# Designing an antibody Fv against a CopG-like protein

A helical glutamate, lying against a histidine and two phenylalanines of the starting antibody, marks this site on a CopG-like ribbon-helix-helix domain-containing protein from Cyanophyceae. All structures and binding effects described here are computed, and none has been tested experimentally.

Target sequence: MKRLAGYLPDPVFEYLEKWAEEENRSLSSLVGFVLERAVRERQKERGETMPSKSEPLPDYKNLAQVVMHHLSKLVDSGKFPNGRLKELMSGAAPTEVEVLRIALICGLTEEYVSSLPLNGGSNAKSTSRTK

Starting Fv: VH: QVQLVQSGAEVKKPGASVKVSCKASGYTFTNYFMHWVRQAPGQGLEWMGRILVQQGVTKYAPRLQDRVTMTRDTSTSTVYMELSSLRSEDTAVYYCARFFSFKNIYWGQGTTVTVSS VL: DVVMTQSPLSLPVTLGQPASISCKSSQSLLDSDGDTILNWFQQRPGQSPRRLIYWISKLDSGVPDRFSGSGSGTDFTLKISRVEAEDVGVYYCMQAESDLPTFGQGTRLEIK

The predicted pose of the binder on its target:
């Protein structure tokens, strides 16, 4: 994601603030939503047929790829202690709570996330201590 | 539909081990965690541990971690819980359960383990 | 370990009256996004437990709307607006925020 900054007329800014409060979302989140919608309407008007909202999710090979692909969202969520995302990208097993949080933040299901291999390579073996 | 079918009741002496099985059906076995919870007679529920079925990775309750082992066999869709060095206070009903935070939770029928001298 | 403490441990209730069960955690379970893993289970006599409430306040599938959950931080409550005969059993809270799930001691609900 890239950062955008600018100035708005006070009435427009104040309206966006009220709108964000009514929907229990941050001002930046609302602005991003509104601008993305405006861009899509502009594309539609010009006959530009770039479908972006319905693009299939990547077929992730392992949990580390999910974490790497969504790293900024996962960091920004504040749900992971310092260094924990690095551990997950290095093949650490997730907790059940972490599976839930990764699923919700990344738009995946818990069962999909929990089914993923832990290592980045296709040669990953189970390291279960009991079998 | 989803079923968790556990092995039958067991009577054991102190110092022995017990291995309880939990056979899953009606869903993709490797997509979920499996938990073990026990309940001593007249007592509350005690979480024992869980296994991440796809990887075989376990986490145990600290007070049991030296005595409990959880494994799985993906070819038979079965999870096992083994508790060693049994004591009389290990007398309980043992449940397997499929947990997720917002999915339906399913429990096995329970396995009674009696430890008596 | 996060210790979950329920009160009362025994709750005799008259049919049709409300019931309220308290659950307190030894550590804050506060989550700003409302996805705190605090669940309530019901165990009827002779049966396996069943989940009633997940994430503090969300009703599980097939649970009557006379059940409700609330709370935040360290204090959580299960309420039954009108107790029915089928509600007899033991109720447990459970937290899973600490990566080590723990249950409360249970509250036995009985009909007076």
């Amino acid at each position: 994601m890239k950062r955008l900054a600018g100035y708005l007329p006070d009435p427009v800014f104040e309206y966006l603030e009220k709108w964000a409060e009514e929907e229990n979302r941050s001002l930046s989140s609302l602005v991003g939503f509104v601008l993305e919608r405006a861009v899509r309407e502009r594309q539609k008007e010009r006959g530009e047929t770039m479908p972006s909202k319905s693009e299939p999710l990547p077929d992730y090979k392992n949990l580390a790829q999910v974490v790497m692909h969504h790293l900024s969202k996962l960091v920004d969520s504040g749900k992971f202690p310092n260094g924990r995302l690095k551990e997950l990208m290095s093949g650490a097993a997730p907790t059940e709570v972490e599976v839930l949080r990764i699923a919700l933040i990344c738009g995946l299901t818990e069962e999909y996330v929990s089914s993923l291999p832990l290592n980045g390579g296709s040669n990953a073996k189970s390291t279960s201590r009991t079998k | 539909q989803v079923q968790l079918v556990q092995s039958g009741a067991e009577v054991k002496k102190p110092g022995a081990s017990v291995k309880v099985s939990c056979k899953a059906s009606g869903y993709t076995f490797t997509n979920y965690f499996m938990h073990w919870v026990r309940q001593a007679p007249g007592q509350g529920l005690e979480w024992m541990g869980r296994i991440l079925v796809q990887q075989g990775v376990t986490k145990y309750a600290p007070r049991l971690q030296d005595r409990v082992t959880m494994t799985r066999d993906t070819s038979t869709s079965t999870v096992y819980m083994e508790l060693s060095s049994l004591r009389s206070e290990d007398t309980a009903v043992y449940y397997c359960a499929r947990f997720f935070s917002f999915k339906n939770i399913y429990w096995g029928q329970g396995t009674t383990v009696t430890v008596s001298s | 370990d996060v210790v979950m403490t329920q009160s009362p441990l025994s709750l005799p209730v008259t049919l049709g009256q409300p019931a309220s069960i308290s659950c307190k955690s030894s550590q804050s379970l506060l989550d700003s996004d409302g996805d705190t893993i605090l669940n309530w289970f019901q165990q009827r006599p002779g049966q396996s437990p069943r989940r009633l409430i997940y994430w503090i306040s969300k009703l599980d599938s097939g649970v009557p709307d006379r059940f409700s959950g609330s709370g935040s931080g360290t204090d959580f409550t299960l309420k039954i607006s009108r107790v029915e005969a089928e509600d007899v059993g033991v109720y447990y809270c459970m937290q899973a925020e600490s990566d080590l799930p723990t249950f409360g001691q249970g509250t036995r609900l009985e009909i007076k």

Numbering runs sequentially along each chain. The glutamate is target E96. Around it the target offers hydrophobic V97, V99 and L100, acidic E110 and E111 facing the heavy chain, and basic K79 and R101 facing the light chain. Each variant is compared with the baseline, the best design so far.

## Heavy-chain F to L at position 100 and light-chain D to S at position 35

Heavy-chain F100 rests against target E96 and E110, while light-chain D35 forms salt bridges with target K79 and R101. Predicted affinity rises, and both substitutions enter the baseline.

The pose shifts, with the leucine still against E96 and the serine only grazing the basic pair. Less bulk may let CDR-H3 settle better, but neither substitution can be credited alone.

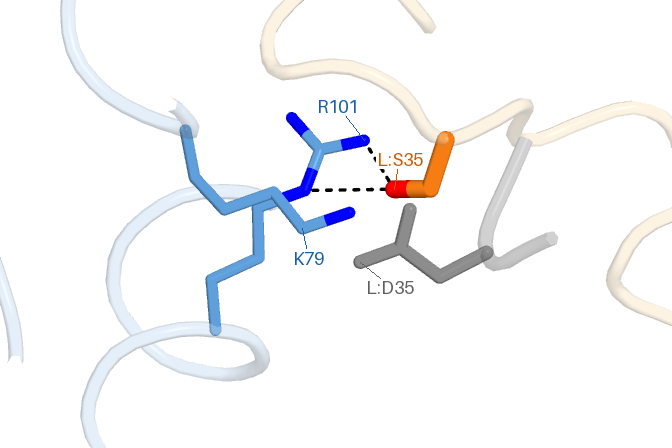
Light-chain D to S at position 35 near target K79 and R101, with the old side chain gray, the new one orange and target residues blue. The close-ups each come from a single predicted structure, whose polar contacts are dashed; the text follows the consensus of the predictions, so the two can differ.

## Heavy-chain S to A at position 101

This CDR-H3 serine hydrogen-bonds to target E110. With alanine, computed binding goes down, so serine stays.

Alanine makes only faint contact with target E96, L100 and E110. Losing the hydroxyl, a good partner for a carboxylate, is the likely cause.

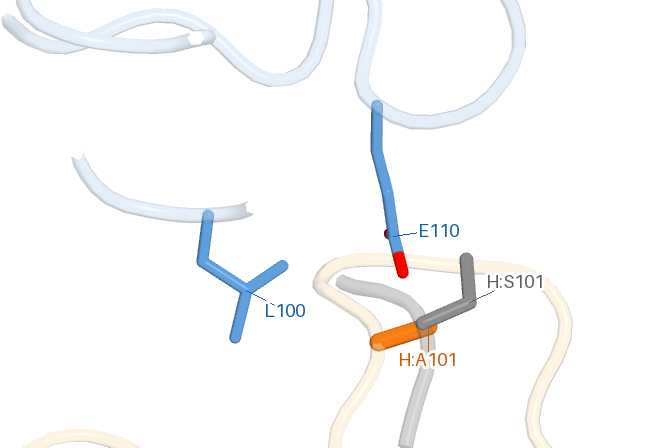
Heavy-chain S to A at position 101, with target L100 and E110.

## Light-chain G to D at position 34

This CDR-L1 glycine has no stable target contact. Predicted affinity is essentially unchanged, and the baseline stands. The aspartate merely brushes target L104, which offers no partner for its charge.

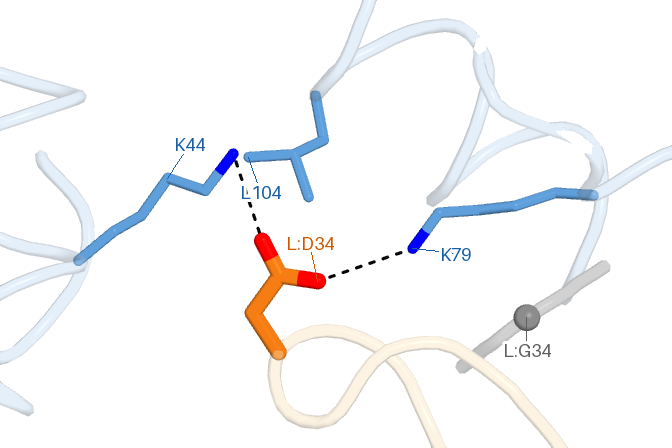
Light-chain G to D at position 34, with target K44, K79 and L104.

## Heavy-chain N to F at position 31 and F to Y at position 33

In CDR-H1, N31 touches target E111 and makes a backbone hydrogen bond to S114, while F33 lies against target T95, E96 and V99. The result is a large predicted loss, and neither substitution is kept.

The variant cannot be placed reliably on the target. Either larger side chain might crowd the interface, but there are no dependable contacts to explain the loss.

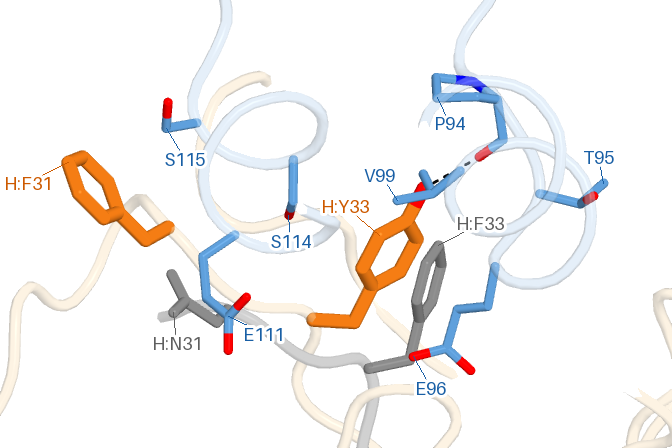
Heavy-chain N to F at position 31 and F to Y at position 33, with target residues including E96, V99, E111 and S114.

## Light-chain S to N at position 35

The serine only skims target K79 and R101. Computed binding holds level, and serine remains.

Asparagine engages that pair just as loosely. Heavy-chain Y32 and K103 gain packing against target E110 and E111, respectively, without evident benefit.

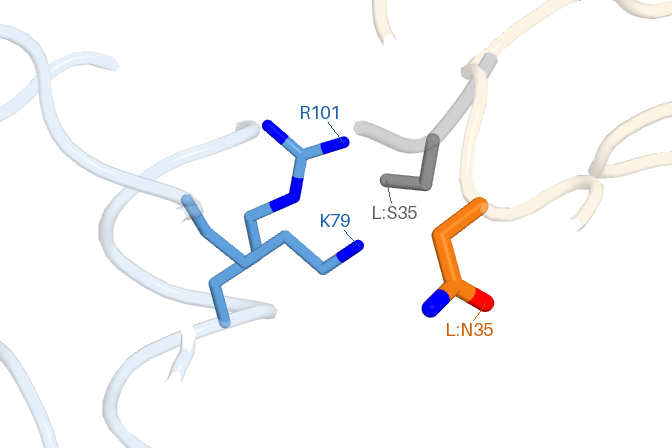
Light-chain S to N at position 35, with target K79 and R101.

## Heavy-chain F to S at position 99

This CDR-H3 phenylalanine makes no consistent contact with the target. The serine variant is expected to be a stronger binder and becomes the baseline.

Serine hydrogen-bonds to target E96, and the pose shifts. Heavy-chain L100 trades packing on E96 for a backbone hydrogen bond and now touches target E110 and E111, while heavy-chain F102 lets go of target L100 and E110. A small polar residue probably allows the loop to gather hydrogen-bond donors around E96.

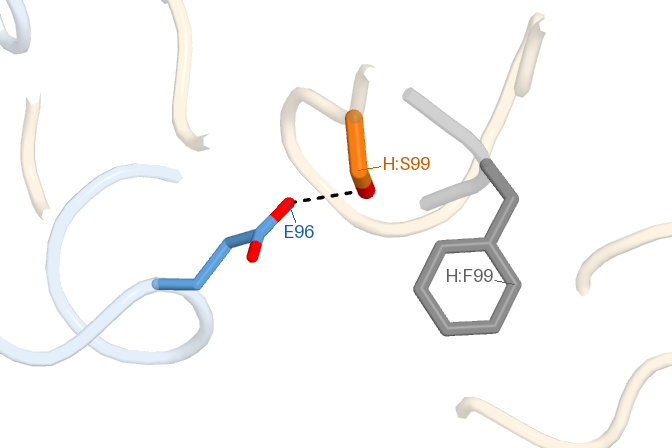
Heavy-chain F to S at position 99, with target E96.

## Heavy-chain F to L at position 102

F102 now lies against target E96 and bonds to it through the backbone. Predicted affinity stays about the same, so phenylalanine is retained.

In a shifted pose, leucine contacts target L100 and E110, with a backbone hydrogen bond to the latter. Heavy-chain K103 gains a salt bridge to target E111, but light-chain W55 leaves target L100. Such exchanges appear to cancel.

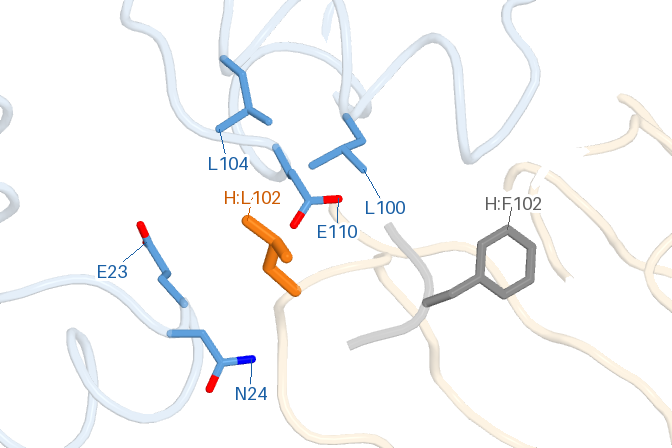
Heavy-chain F to L at position 102, with target residues including L100, L104 and E110.

## Heavy-chain L to K at position 52

This CDR-H2 leucine sits against target P94. Predicted affinity increases, and lysine is carried forward.

Lysine preserves the proline contact and adds a hydrogen bond to the backbone of target S114. Its hydrocarbon stem likely stands in for leucine while its amine reaches a carbonyl. Heavy-chain N31 also gains contact with target S115, and light-chain I37 with target L100.

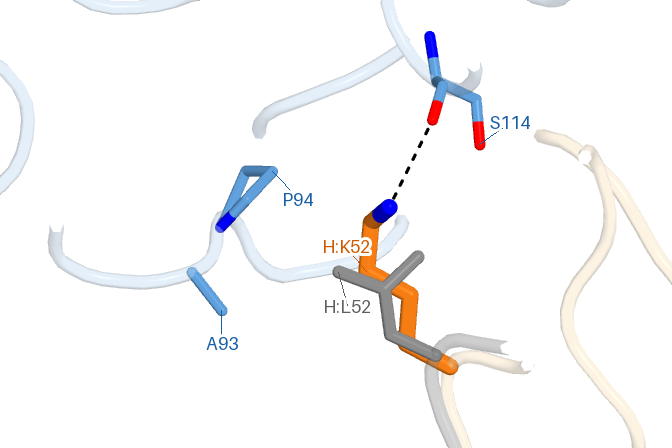
Heavy-chain L to K at position 52, with target A93, P94 and S114.

## Heavy-chain Q to R at position 54 and F to L at position 102

Q54 touches target S115 and hydrogen-bonds to its backbone, while F102 engages target E96. Computed binding shows no clear change, and the baseline stands.

Arginine reproduces the glutamine's contacts. The pose shifts, leucine again turns to target L100 and E110, and heavy-chain K103 loses its salt bridge to E110. This looks like another even trade.

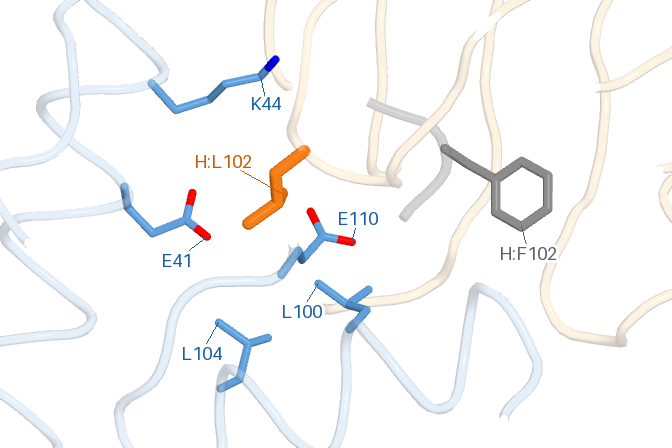
Heavy-chain F to L at position 102, with target L100, L104 and E110 among the residues drawn.

## Heavy-chain S to Y at position 99 and light-chain S to Y at position 32

Heavy-chain S99 hydrogen-bonds to target E96, whereas light-chain S32 scarcely reaches target K79. Predicted affinity falls sharply, and both serines stay.

Heavy-chain Y99 presses against E96 without that bond, and the backbones of heavy-chain S101 and F102 switch from E96 to target E110. Light-chain Y32 remains peripheral. Bulk at position 99 is the likelier cause, although this pairing does not isolate it.

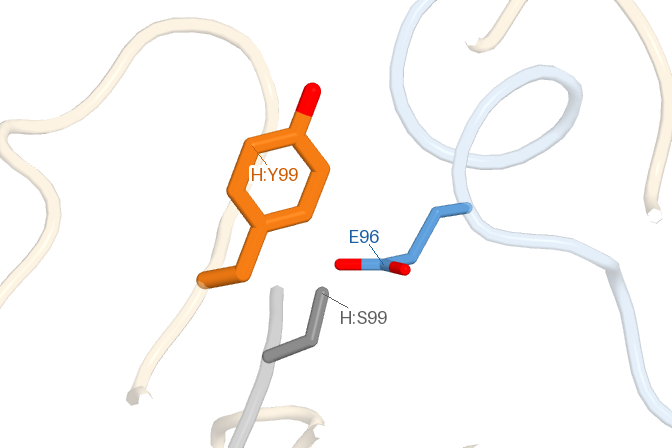
Heavy-chain S to Y at position 99, with target E96.

## Heavy-chain Q to R at position 54

Here only the glutamine that contacts target S115 is replaced. There is no appreciable predicted gain or loss, so glutamine remains. Arginine makes the same packing contact and backbone bond, and its charge apparently adds little.

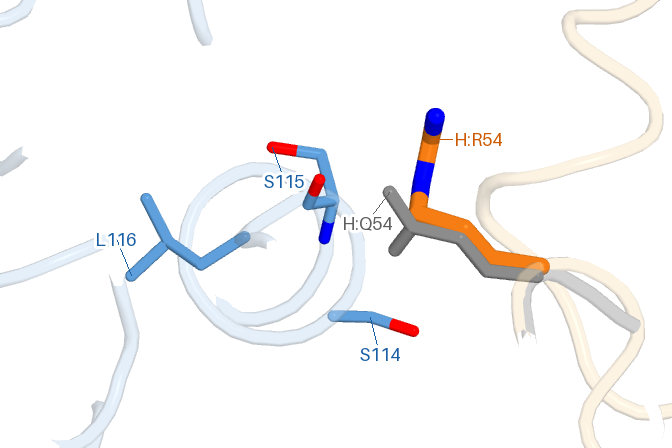
Heavy-chain Q to R at position 54, with target S114, S115 and L116.

## Light-chain S to Y at position 35

In the current baseline, this serine hydrogen-bonds to target R101. The variant is expected to bind about equally well and is not adopted.

Tyrosine leans on target L104 instead, and light-chain S32 gains a hydrogen bond to target K79. These contacts may offset the lost bond.

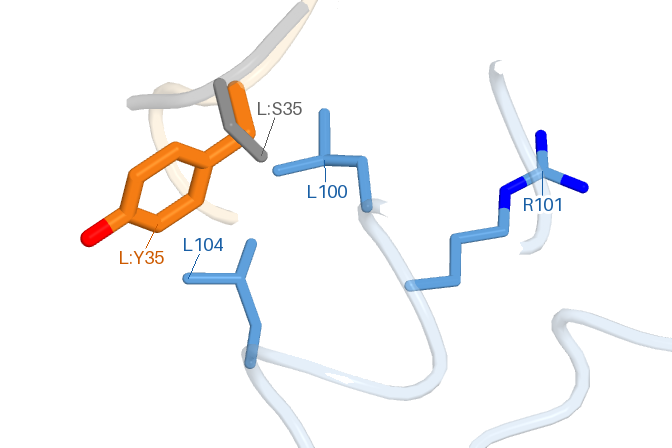
Light-chain S to Y at position 35, with target L100, R101 and L104.

## Light-chain D to T at position 31 and I to T at position 37

D31 makes a backbone hydrogen bond to target K79, and I37 lies against target V97 and L100. Predicted affinity holds steady, leaving the baseline in place.

T31 also bonds to K79, but T37 hardly reaches the hydrophobic pair. New packing by heavy-chain S101 on target E110 and heavy-chain F102 on target V97 may compensate.

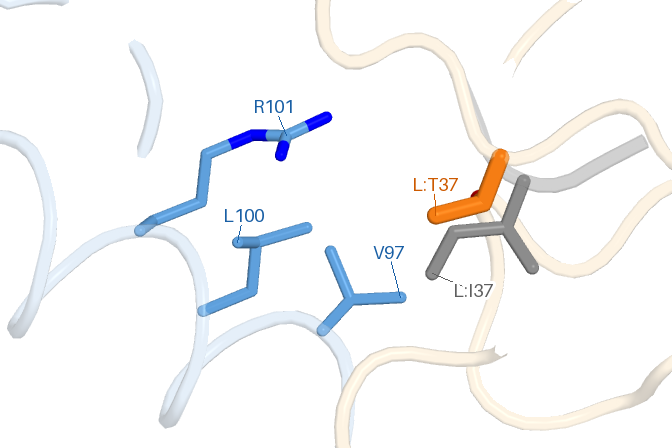
Light-chain I to T at position 37, with target V97, L100 and R101.

## Heavy-chain S to E at position 99 and F to Y at position 102

Both S99 and the backbone of F102 hydrogen-bond to target E96. Computed binding goes down steeply, and neither substitution is kept.

No trustworthy arrangement of the complex emerges. Repulsion between the new glutamate and E96 is plausible, but the tyrosine may also contribute.

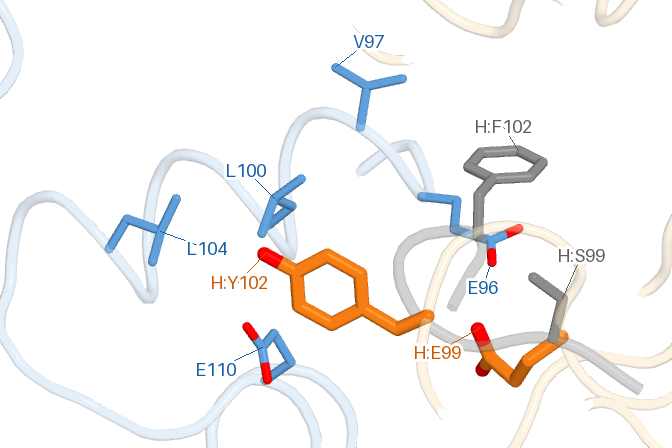
Heavy-chain S to E at position 99 and F to Y at position 102, overlaid on the baseline pose with target residues including E96, L100 and E110.

## The final design and what the target favors

The best design carries heavy-chain L to K at position 52, F to S at position 99 and F to L at position 100, plus light-chain D to S at position 35. It is expected to be a far stronger binder than the start, and its interface is modelled with confidence.

Final Fv: VH: QVQLVQSGAEVKKPGASVKVSCKASGYTFTNYFMHWVRQAPGQGLEWMGRIKVQQGVTKYAPRLQDRVTMTRDTSTSTVYMELSSLRSEDTAVYYCARSLSFKNIYWGQGTTVTVSS VL: DVVMTQSPLSLPVTLGQPASISCKSSQSLLDSDGSTILNWFQQRPGQSPRRLIYWISKLDSGVPDRFSGSGSGTDFTLKISRVEAEDVGVYYCMQAESDLPTFGQGTRLEIK

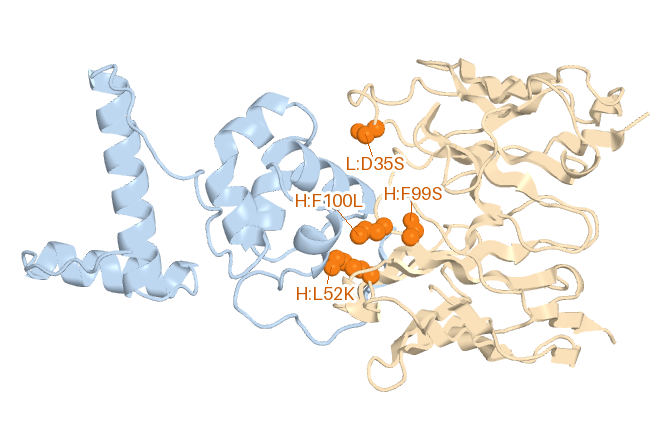
The whole final complex, with the target pale blue, the binder pale orange and side chains that differ from the start as orange spheres.

Above all, the predictions favor surrounding target E96 with hydrogen-bond donors: heavy-chain H35, a small serine at 99, and the backbone of residues 100 to 102. Also in the heavy chain, they prefer serine over alanine at 101, and a lysine at 52 that spans target P94 and the S114 backbone. Heavy-chain F33 supplies aromatic packing, while polar N31 and Y32 meet target E111 and positive K103 pairs with target E110.

The light chain covers target K79, V97, L100 and R101 and is more tolerant in these models, accepting serine, asparagine or tyrosine at its position 35. The heavy chain likewise accepts arginine at 54 and leucine at 102.

The predictions argue against bulk or negative charge at heavy-chain 99, and against enlarging heavy-chain 31 and 33 together, although each of the large predicted losses comes from paired substitutions.